Scientist: This site on the KaiC-like domain-containing protein from Thermococcus mixes greasy side chains with serines, a glutamine and several glutamates. How does a minibinder cover the nonpolar surface while satisfying the polar groups beside it?

The target sequence is: MEMTKEMLFEIIDKTPFGDLVLIEDETSYGSAIATYVFVRYAREKGLKIMIDDNLDTLFLIKKQLEFLGVQEDFSDILVIKTGGKMDVGRVVGRIPLETEPVIYLSRYESMANEVFSKGKYMNIVLGLERLFAFLQEPIEFYTVISSIQGFLGNKSRKAFYIIDKNIVSNLKFNPIPELEEIATTVVHIKGKYGRGKIIFEKTPFIELLGKGFEVSLERVLQW

The starting binder is: SIRALFDRYWPVIRMLLSRHYDVDEFEAIYRNGSDEDLRALLAFAIDVFDKHNPELGEWFRSR

Here is the predicted structure of the unmutated complex.
């Protein structure tokens, strides 16, 4: 069954504020395409966007979209950065990579809540798996997980966490089981070179559970 | 100190305990308990971690 723009936008519409959607990407361009789709959705619906950019992942996404012929500069999108050097979008907060995780939790919550106090947002979280690569102690890992769980049910956001699953297998602490526990929806993106499949592994919508939908890069770019 | 440990790591302890228990009583102990009460709560939490999150149990025990 092929995924249409209307089907996908309806699924996003039905996803409540307060939900956390985990997107596990196994593809070369799935993260870039998902980001493009979420930005397009939010702009069409008049929904504000805030991106959590970990270790310059948004810069990589921007370059991948340029390669695909999409000129998106993210200039009107609020960004909170953790680490990295390459600013994309309207950066409104920064946390250095070396920040101790307990301090990170407090600083991130303060910055994010300042943004969220101003309305409802589509929140796109990029590159979290890269942040996990720097964690050395189990307490650090669970501190980051607890920060993420603390936002579950926050009605000021509808959150989409996009994880490069190809990186996860080499991490000292595998975040996937913990993130799947927290997430209300878990989606896999599989495939190669312009052909993809979206699978709903966990979802409050029983009609979607275990269903795979085919996605064409060329057709998504024409939406 | 035990109080300092709990002030620093309560978000983690609470989260992981909440997966198995109603944490209201533990929250009250964290907020209002003596140092002896906190040591007992930590011992209980470590036993839970040993069962479900064993690297974390070892980490807290080595503190």

Colleague: It starts with helices 1 and 4 against the site. All the structures and binding effects here are computed, so they are plausible estimates and not measurements. Residues numbered 100 or above are the target's, and the lower numbers we discuss are the binder's. Each mutant is compared with the parent sequence, the best design so far.

Scientist: Take lysine in place of Asn53, with aspartate in place of Glu55. Asn53, in a loop, touches Tyr142 and hydrogen-bonds to it, while Glu55 in helix 4 rests on Pro138.

Colleague: The pair is computed to be favorable and joins the parent sequence. Lys53 gives up the hydrogen bond but still lies against Tyr142 and forms a salt bridge with Glu178. Asp55 stays on Pro138. The new charge pairing may help, though neither edit can be credited alone.

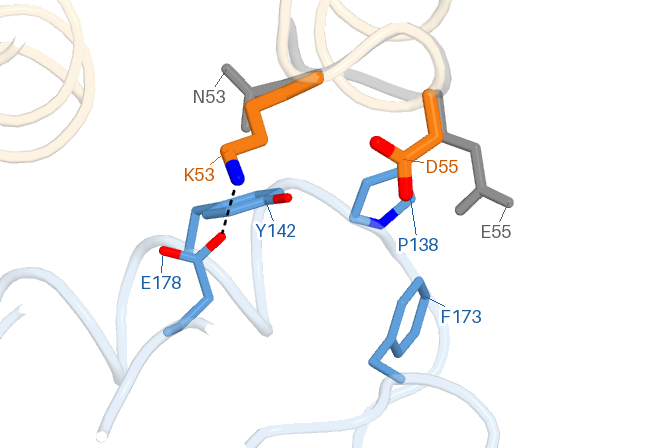
Lysine in place of Asn53 and aspartate in place of Glu55 near Pro138, Tyr142 and Glu178, with old side chains gray, new ones orange and target residues blue. These views use one predicted model apiece and draw its polar contacts as dashes; a bond that most other predictions lack is treated as absent in the text.

Scientist: What about leucine in place of Met15, with glutamate in place of Asp55? Met15 in helix 1 covers Ile145, Ser146 and Gln149, and Asp55 touches Pro138.

Colleague: That mutant is computed to be strongly unfavorable. Leu15 keeps Ser146 and Gln149 but misses Ile145, and Glu55 still meets Pro138. Branched leucine may fit less well than flexible methionine, but the edit at 55 could contribute too.

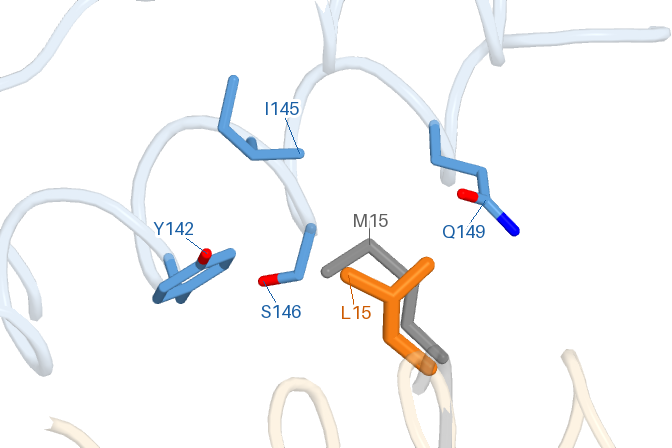
Leucine in place of Met15, near Ile145, Ser146 and Gln149.

Scientist: And lysine in place of Phe60, which sits against Ile139 from helix 4?

Colleague: It is computed to be very unfavorable, and the binder has no reliable placement. A charged amine is probably a poor substitute for a ring covering isoleucine.

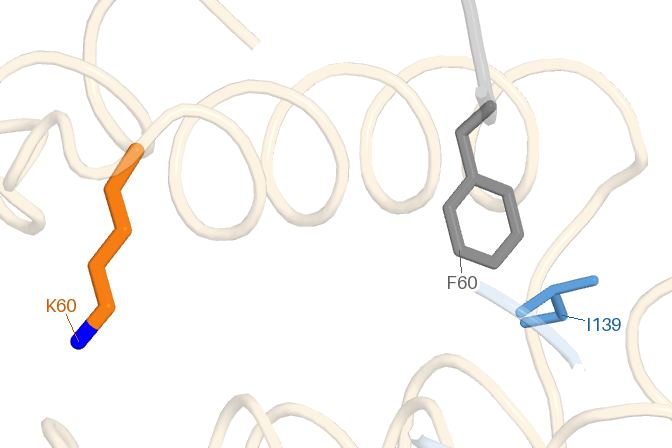
Lysine in place of Phe60 near Ile139, with the mutant overlaid on the parent's pose.

Scientist: Pro11 in helix 1 only grazes Ser146. How does phenylalanine in place of Pro11 fare?

Colleague: This edit is computed to be favorable, so it is carried forward. The ring lies across Leu105, Ser146 and Ser147. Gln149 gains hydrogen bonds from Ser18, Arg19 and the Met15 backbone, although Met15 leaves Ile145. The ring seems to fill unused space, and removing proline may also let the helix settle differently.

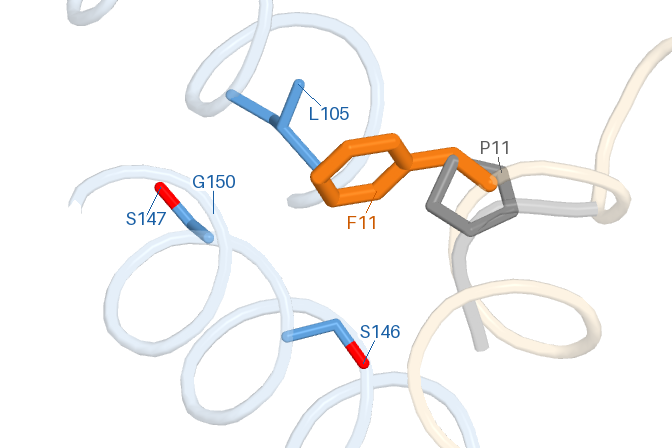
Phenylalanine in place of Pro11, near Leu105, Ser146 and Ser147.

Scientist: Met15 now touches Ser146 and Gln149, with that backbone bond to Gln149. What does glutamate in place of Met15 do?

Colleague: It is computed to be about neutral, and the parent sequence keeps methionine. Glu15 retains Ser146 and the backbone bond, and trades packing on Gln149 for a hydrogen bond to it. This polar edge apparently accepts either long, flexible side chain.

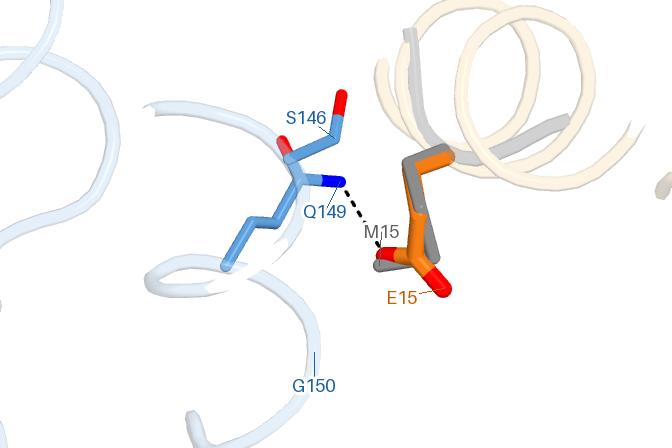
Glutamate in place of Met15, near Ser146 and Gln149.

Scientist: Consider tryptophan in place of Phe11, with tyrosine in place of Asp55. Phe11 spans Leu105, Ser146 and Ser147, while Asp55 meets Pro138.

Colleague: Together they are computed to be highly unfavorable. Trp11 holds only Leu105. Tyr55 reaches Phe173 as well as Pro138, and Lys53 adds packing on Glu178 and a salt bridge to Glu181. The indole may be too large to sit over the serines, though tyrosine could share the blame.

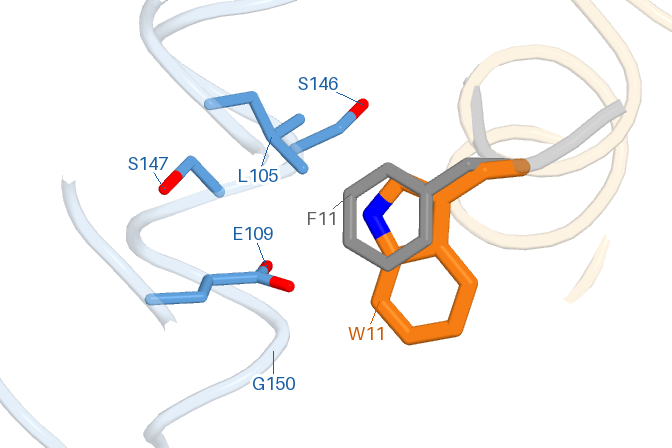
Tryptophan in place of Phe11, near Leu105, Ser146 and Ser147.

Scientist: Suppose we put asparagine in place of Met15 and lysine in place of Arg19. Met15 lies on Ser146 and Gln149. Arg19, further along helix 1, hydrogen-bonds to Gln149, pairs with Glu178 and Glu181, and leans on the latter.

Colleague: The result is computed to be sharply unfavorable. Asn15 keeps Ser146 and the backbone bond to Gln149, and adds a bond to the Ser146 backbone. Lys19 preserves the salt bridges but not the packing, and both it and Ser18 lack bonds to Gln149. Arginine's branched tip may serve more partners than lysine's amine can, but the edits cannot be separated.

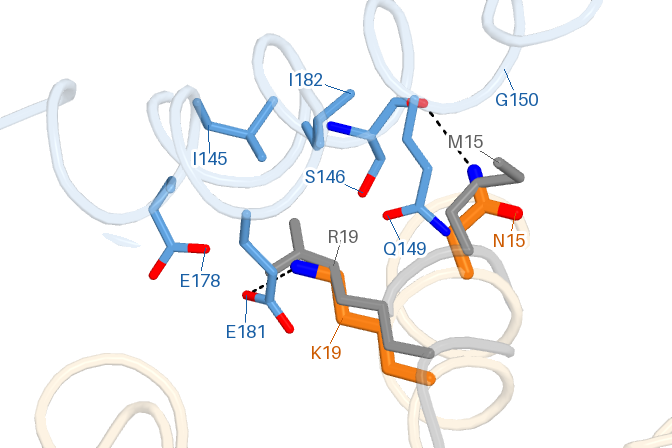
Asparagine in place of Met15 and lysine in place of Arg19, near Ser146, Gln149, Glu178 and Glu181.

Scientist: How about alanine in place of Val12 and aspartate in place of Phe60? Val12 in helix 1 nestles against Tyr142 and Thr143, and Phe60 against Ile139.

Colleague: This combination is computed to be severely unfavorable, leaving the pose uncertain. Alanine could leave a cavity, and aspartate again puts charge beside Ile139. Either might be enough.

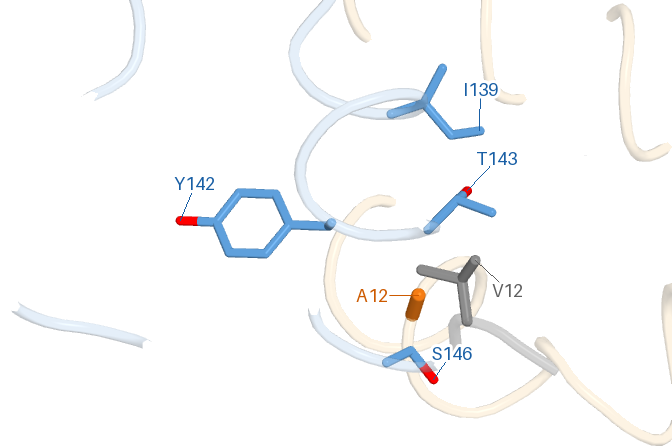
Alanine in place of Val12, near Ile139, Tyr142 and Thr143.

Scientist: Ala28 in helix 2 has no lasting contact with the target. What happens with glutamate in place of Ala28?

Colleague: The edit is computed to be essentially neutral and is not kept. Glu28 also stays clear of the target, which probably explains it.

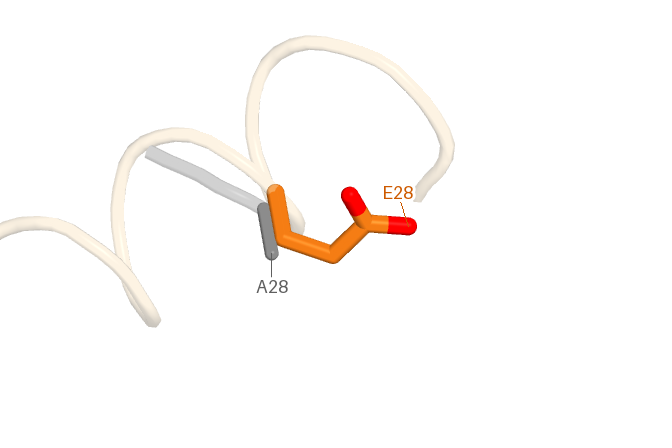
Glutamate in place of Ala28, with no target residue near enough to show.

Scientist: And glutamate in place of Ala40, in helix 3, likewise without a steady partner?

Colleague: Its effect is computed to be negligible, so alanine stays. Glu40 finds no partner either, presumably being too far from the site.

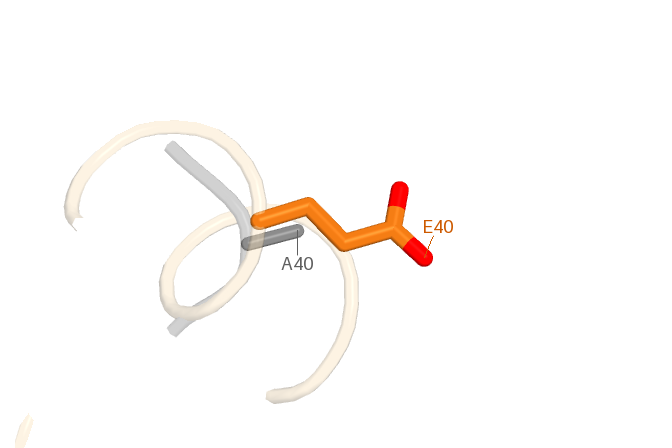
Glutamate in place of Ala40, with no target residue in range.

Scientist: Trp59 in helix 4 covers Pro138 and Ile139. What about phenylalanine in place of Trp59?

Colleague: That is computed to be strongly unfavorable. Phe59 touches only Ile139, and Leu56 also loses Pro138. The smaller ring seems unable to span both target residues.

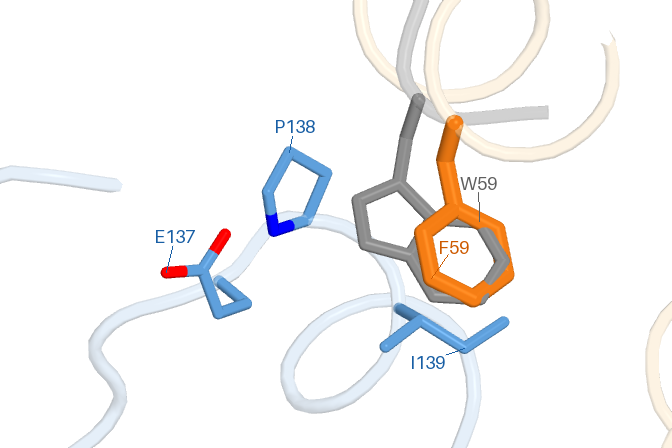
Phenylalanine in place of Trp59, near Pro138 and Ile139.

Scientist: Back on helix 1, what comes of asparagine in place of Phe11, the ring over Leu105, Ser146 and Ser147?

Colleague: The mutant is computed to be unfavorable. Asn11 merely brushes Ser146, and Gln149 loses its bonds from Met15, Ser18 and Arg19. Met15 returns to Ile145 and Trp59 picks up Glu137, evidently without compensating. The ring may help position the helix for those bonds.

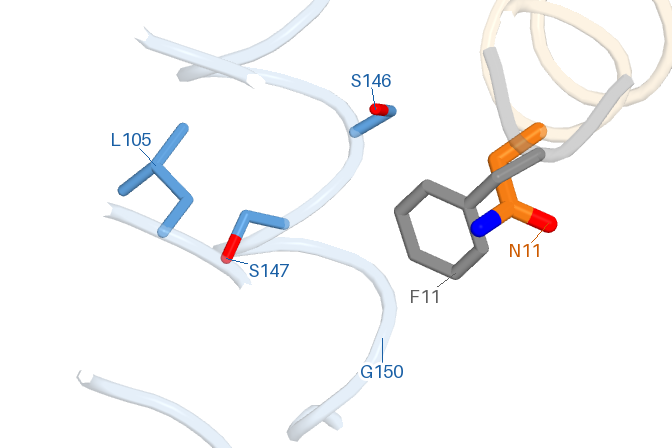
Asparagine in place of Phe11, near Leu105, Ser146 and Ser147.

Scientist: And tyrosine in place of Trp59, which lies over Pro138 and Ile139?

Colleague: Tyrosine is computed to be unfavorable, though less so than phenylalanine. It too keeps Ile139 and misses Pro138, suggesting that the breadth of the indole matters.

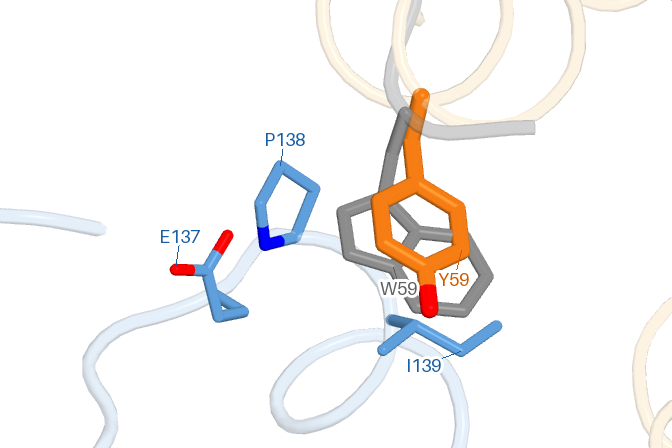
Tyrosine in place of Trp59, near Pro138 and Ile139.

Scientist: Leu56 in helix 4 touches Pro138, Ile139 and Tyr142. How does tryptophan in place of Leu56 do?

Colleague: It is computed to be heavily unfavorable, with no dependable binding pose. Leucine probably fits this space closely, leaving no room for an indole.

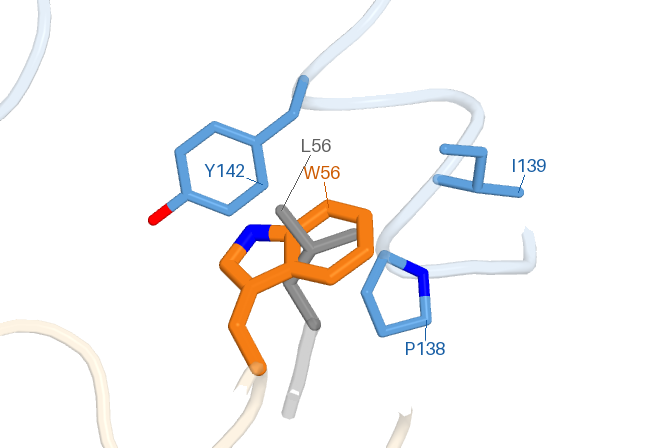
Tryptophan in place of Leu56, near Pro138, Ile139 and Tyr142.

Scientist: What of leucine in place of Phe11, against Leu105 and the serines?

Colleague: This one is computed to be very unfavorable. Leu11 reaches only Ser146, and Leu16 comes off Tyr142 while Met15 regains Ile145. Being nonpolar is apparently not enough here, and the flat shape may be what counts.

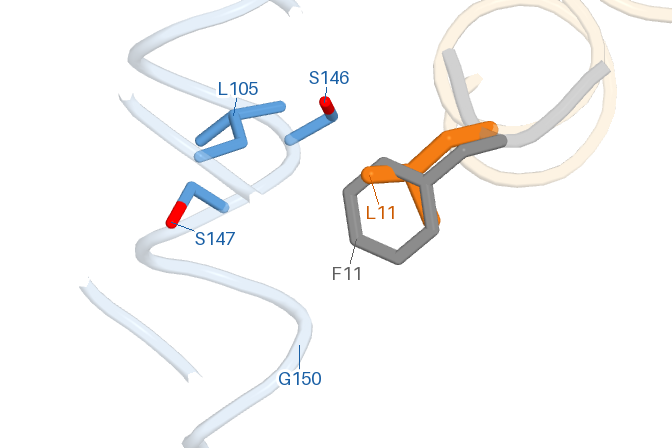
Leucine in place of Phe11, near Leu105, Ser146 and Ser147.

Scientist: Take glutamine in place of both Asp55 and Leu56. Each touches Pro138, and Leu56 also meets Ile139 and Tyr142.

Colleague: The double edit is computed to be strongly unfavorable, and no clear pose emerges. An amide in leucine's greasy niche is a likely cause, though position 55 may play a part.

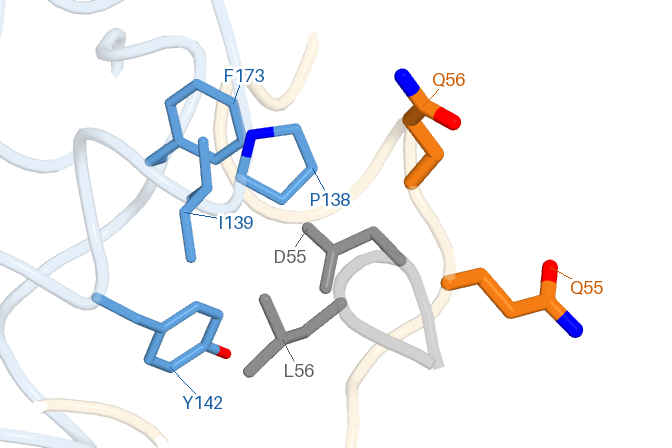
Glutamine in place of Asp55 and Leu56 near Pro138, Ile139 and Tyr142, with the mutant overlaid on the parent's pose.

Scientist: And serine in place of Phe11, where the ring covers Leu105, Ser146 and Ser147?

Colleague: Serine is computed to be unfavorable. It hydrogen-bonds to Ser146 through both side chain and backbone, while Arg8 meets Val102, Met15 meets Ile145 and Trp59 meets Glu137. Yet the ring's packing and the bonds to Gln149 are gone, which probably outweighs those gains. The contacts don't clearly explain why serine and asparagine cost less than leucine.

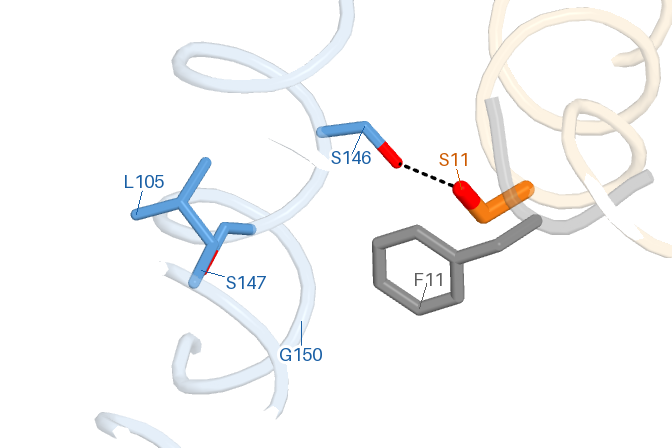
Serine in place of Phe11, near Leu105, Ser146 and Ser147.

Scientist: What about histidine in place of Met15, with valine in place of Leu56? Met15 lies on Ser146 and Gln149, and Leu56 on Pro138, Ile139 and Tyr142.

Colleague: That pairing is computed to be markedly unfavorable, and the binder's position becomes doubtful. Valine may be too short for the niche, or histidine too rigid for the edge.

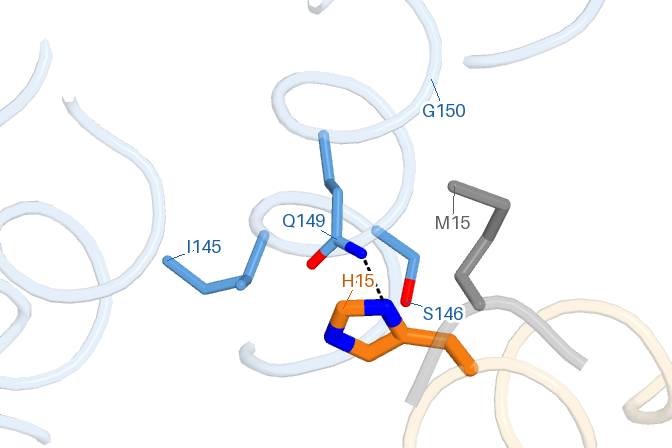
Histidine in place of Met15, near Ile145, Ser146 and Gln149.

Scientist: Which design comes out best overall?

Colleague: The one carrying Phe11, Lys53 and Asp55. It is computed to be far more favorable than the start, with a confidently predicted interface.

Its sequence is: SIRALFDRYWFVIRMLLSRHYDVDEFEAIYRNGSDEDLRALLAFAIDVFDKHKPDLGEWFRSR

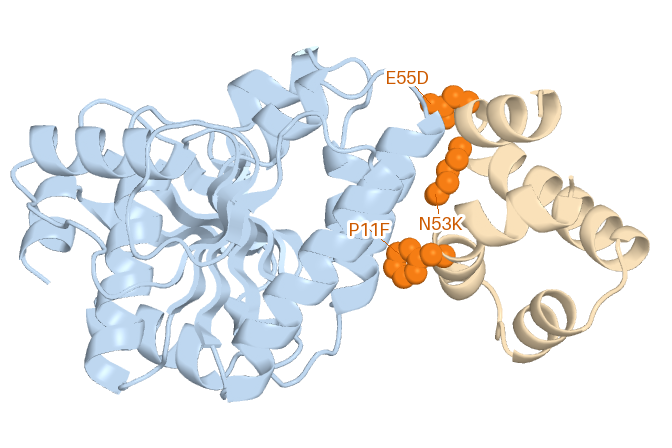
The final complex, with the target pale blue, the binder pale orange and side chains that differ from the start as orange spheres.

Scientist: So what does this target want from a binder?

Colleague: The predictions favor close nonpolar cover of Pro138, Ile139 and Tyr142, with leucine at 56, tryptophan at 59 and phenylalanine at 60, joined by Tyr9, Val12 and Leu16. At 11 they favor phenylalanine across Leu105 and the serines. Around the rim, the best design pairs Arg8 with Glu100, Lys53 with Glu178, and Arg19 with Glu178 and Glu181, while Ser18 and Arg19 hydrogen-bond to Gln149. Asp55 rests on Pro138, though its own contribution is never isolated. Position 15 accepts methionine or glutamate, and 28 and 40 tolerate glutamate. The predictions argue against charge at 60, smaller rings at 59, added bulk at 56, and small polar or branched side chains at 11.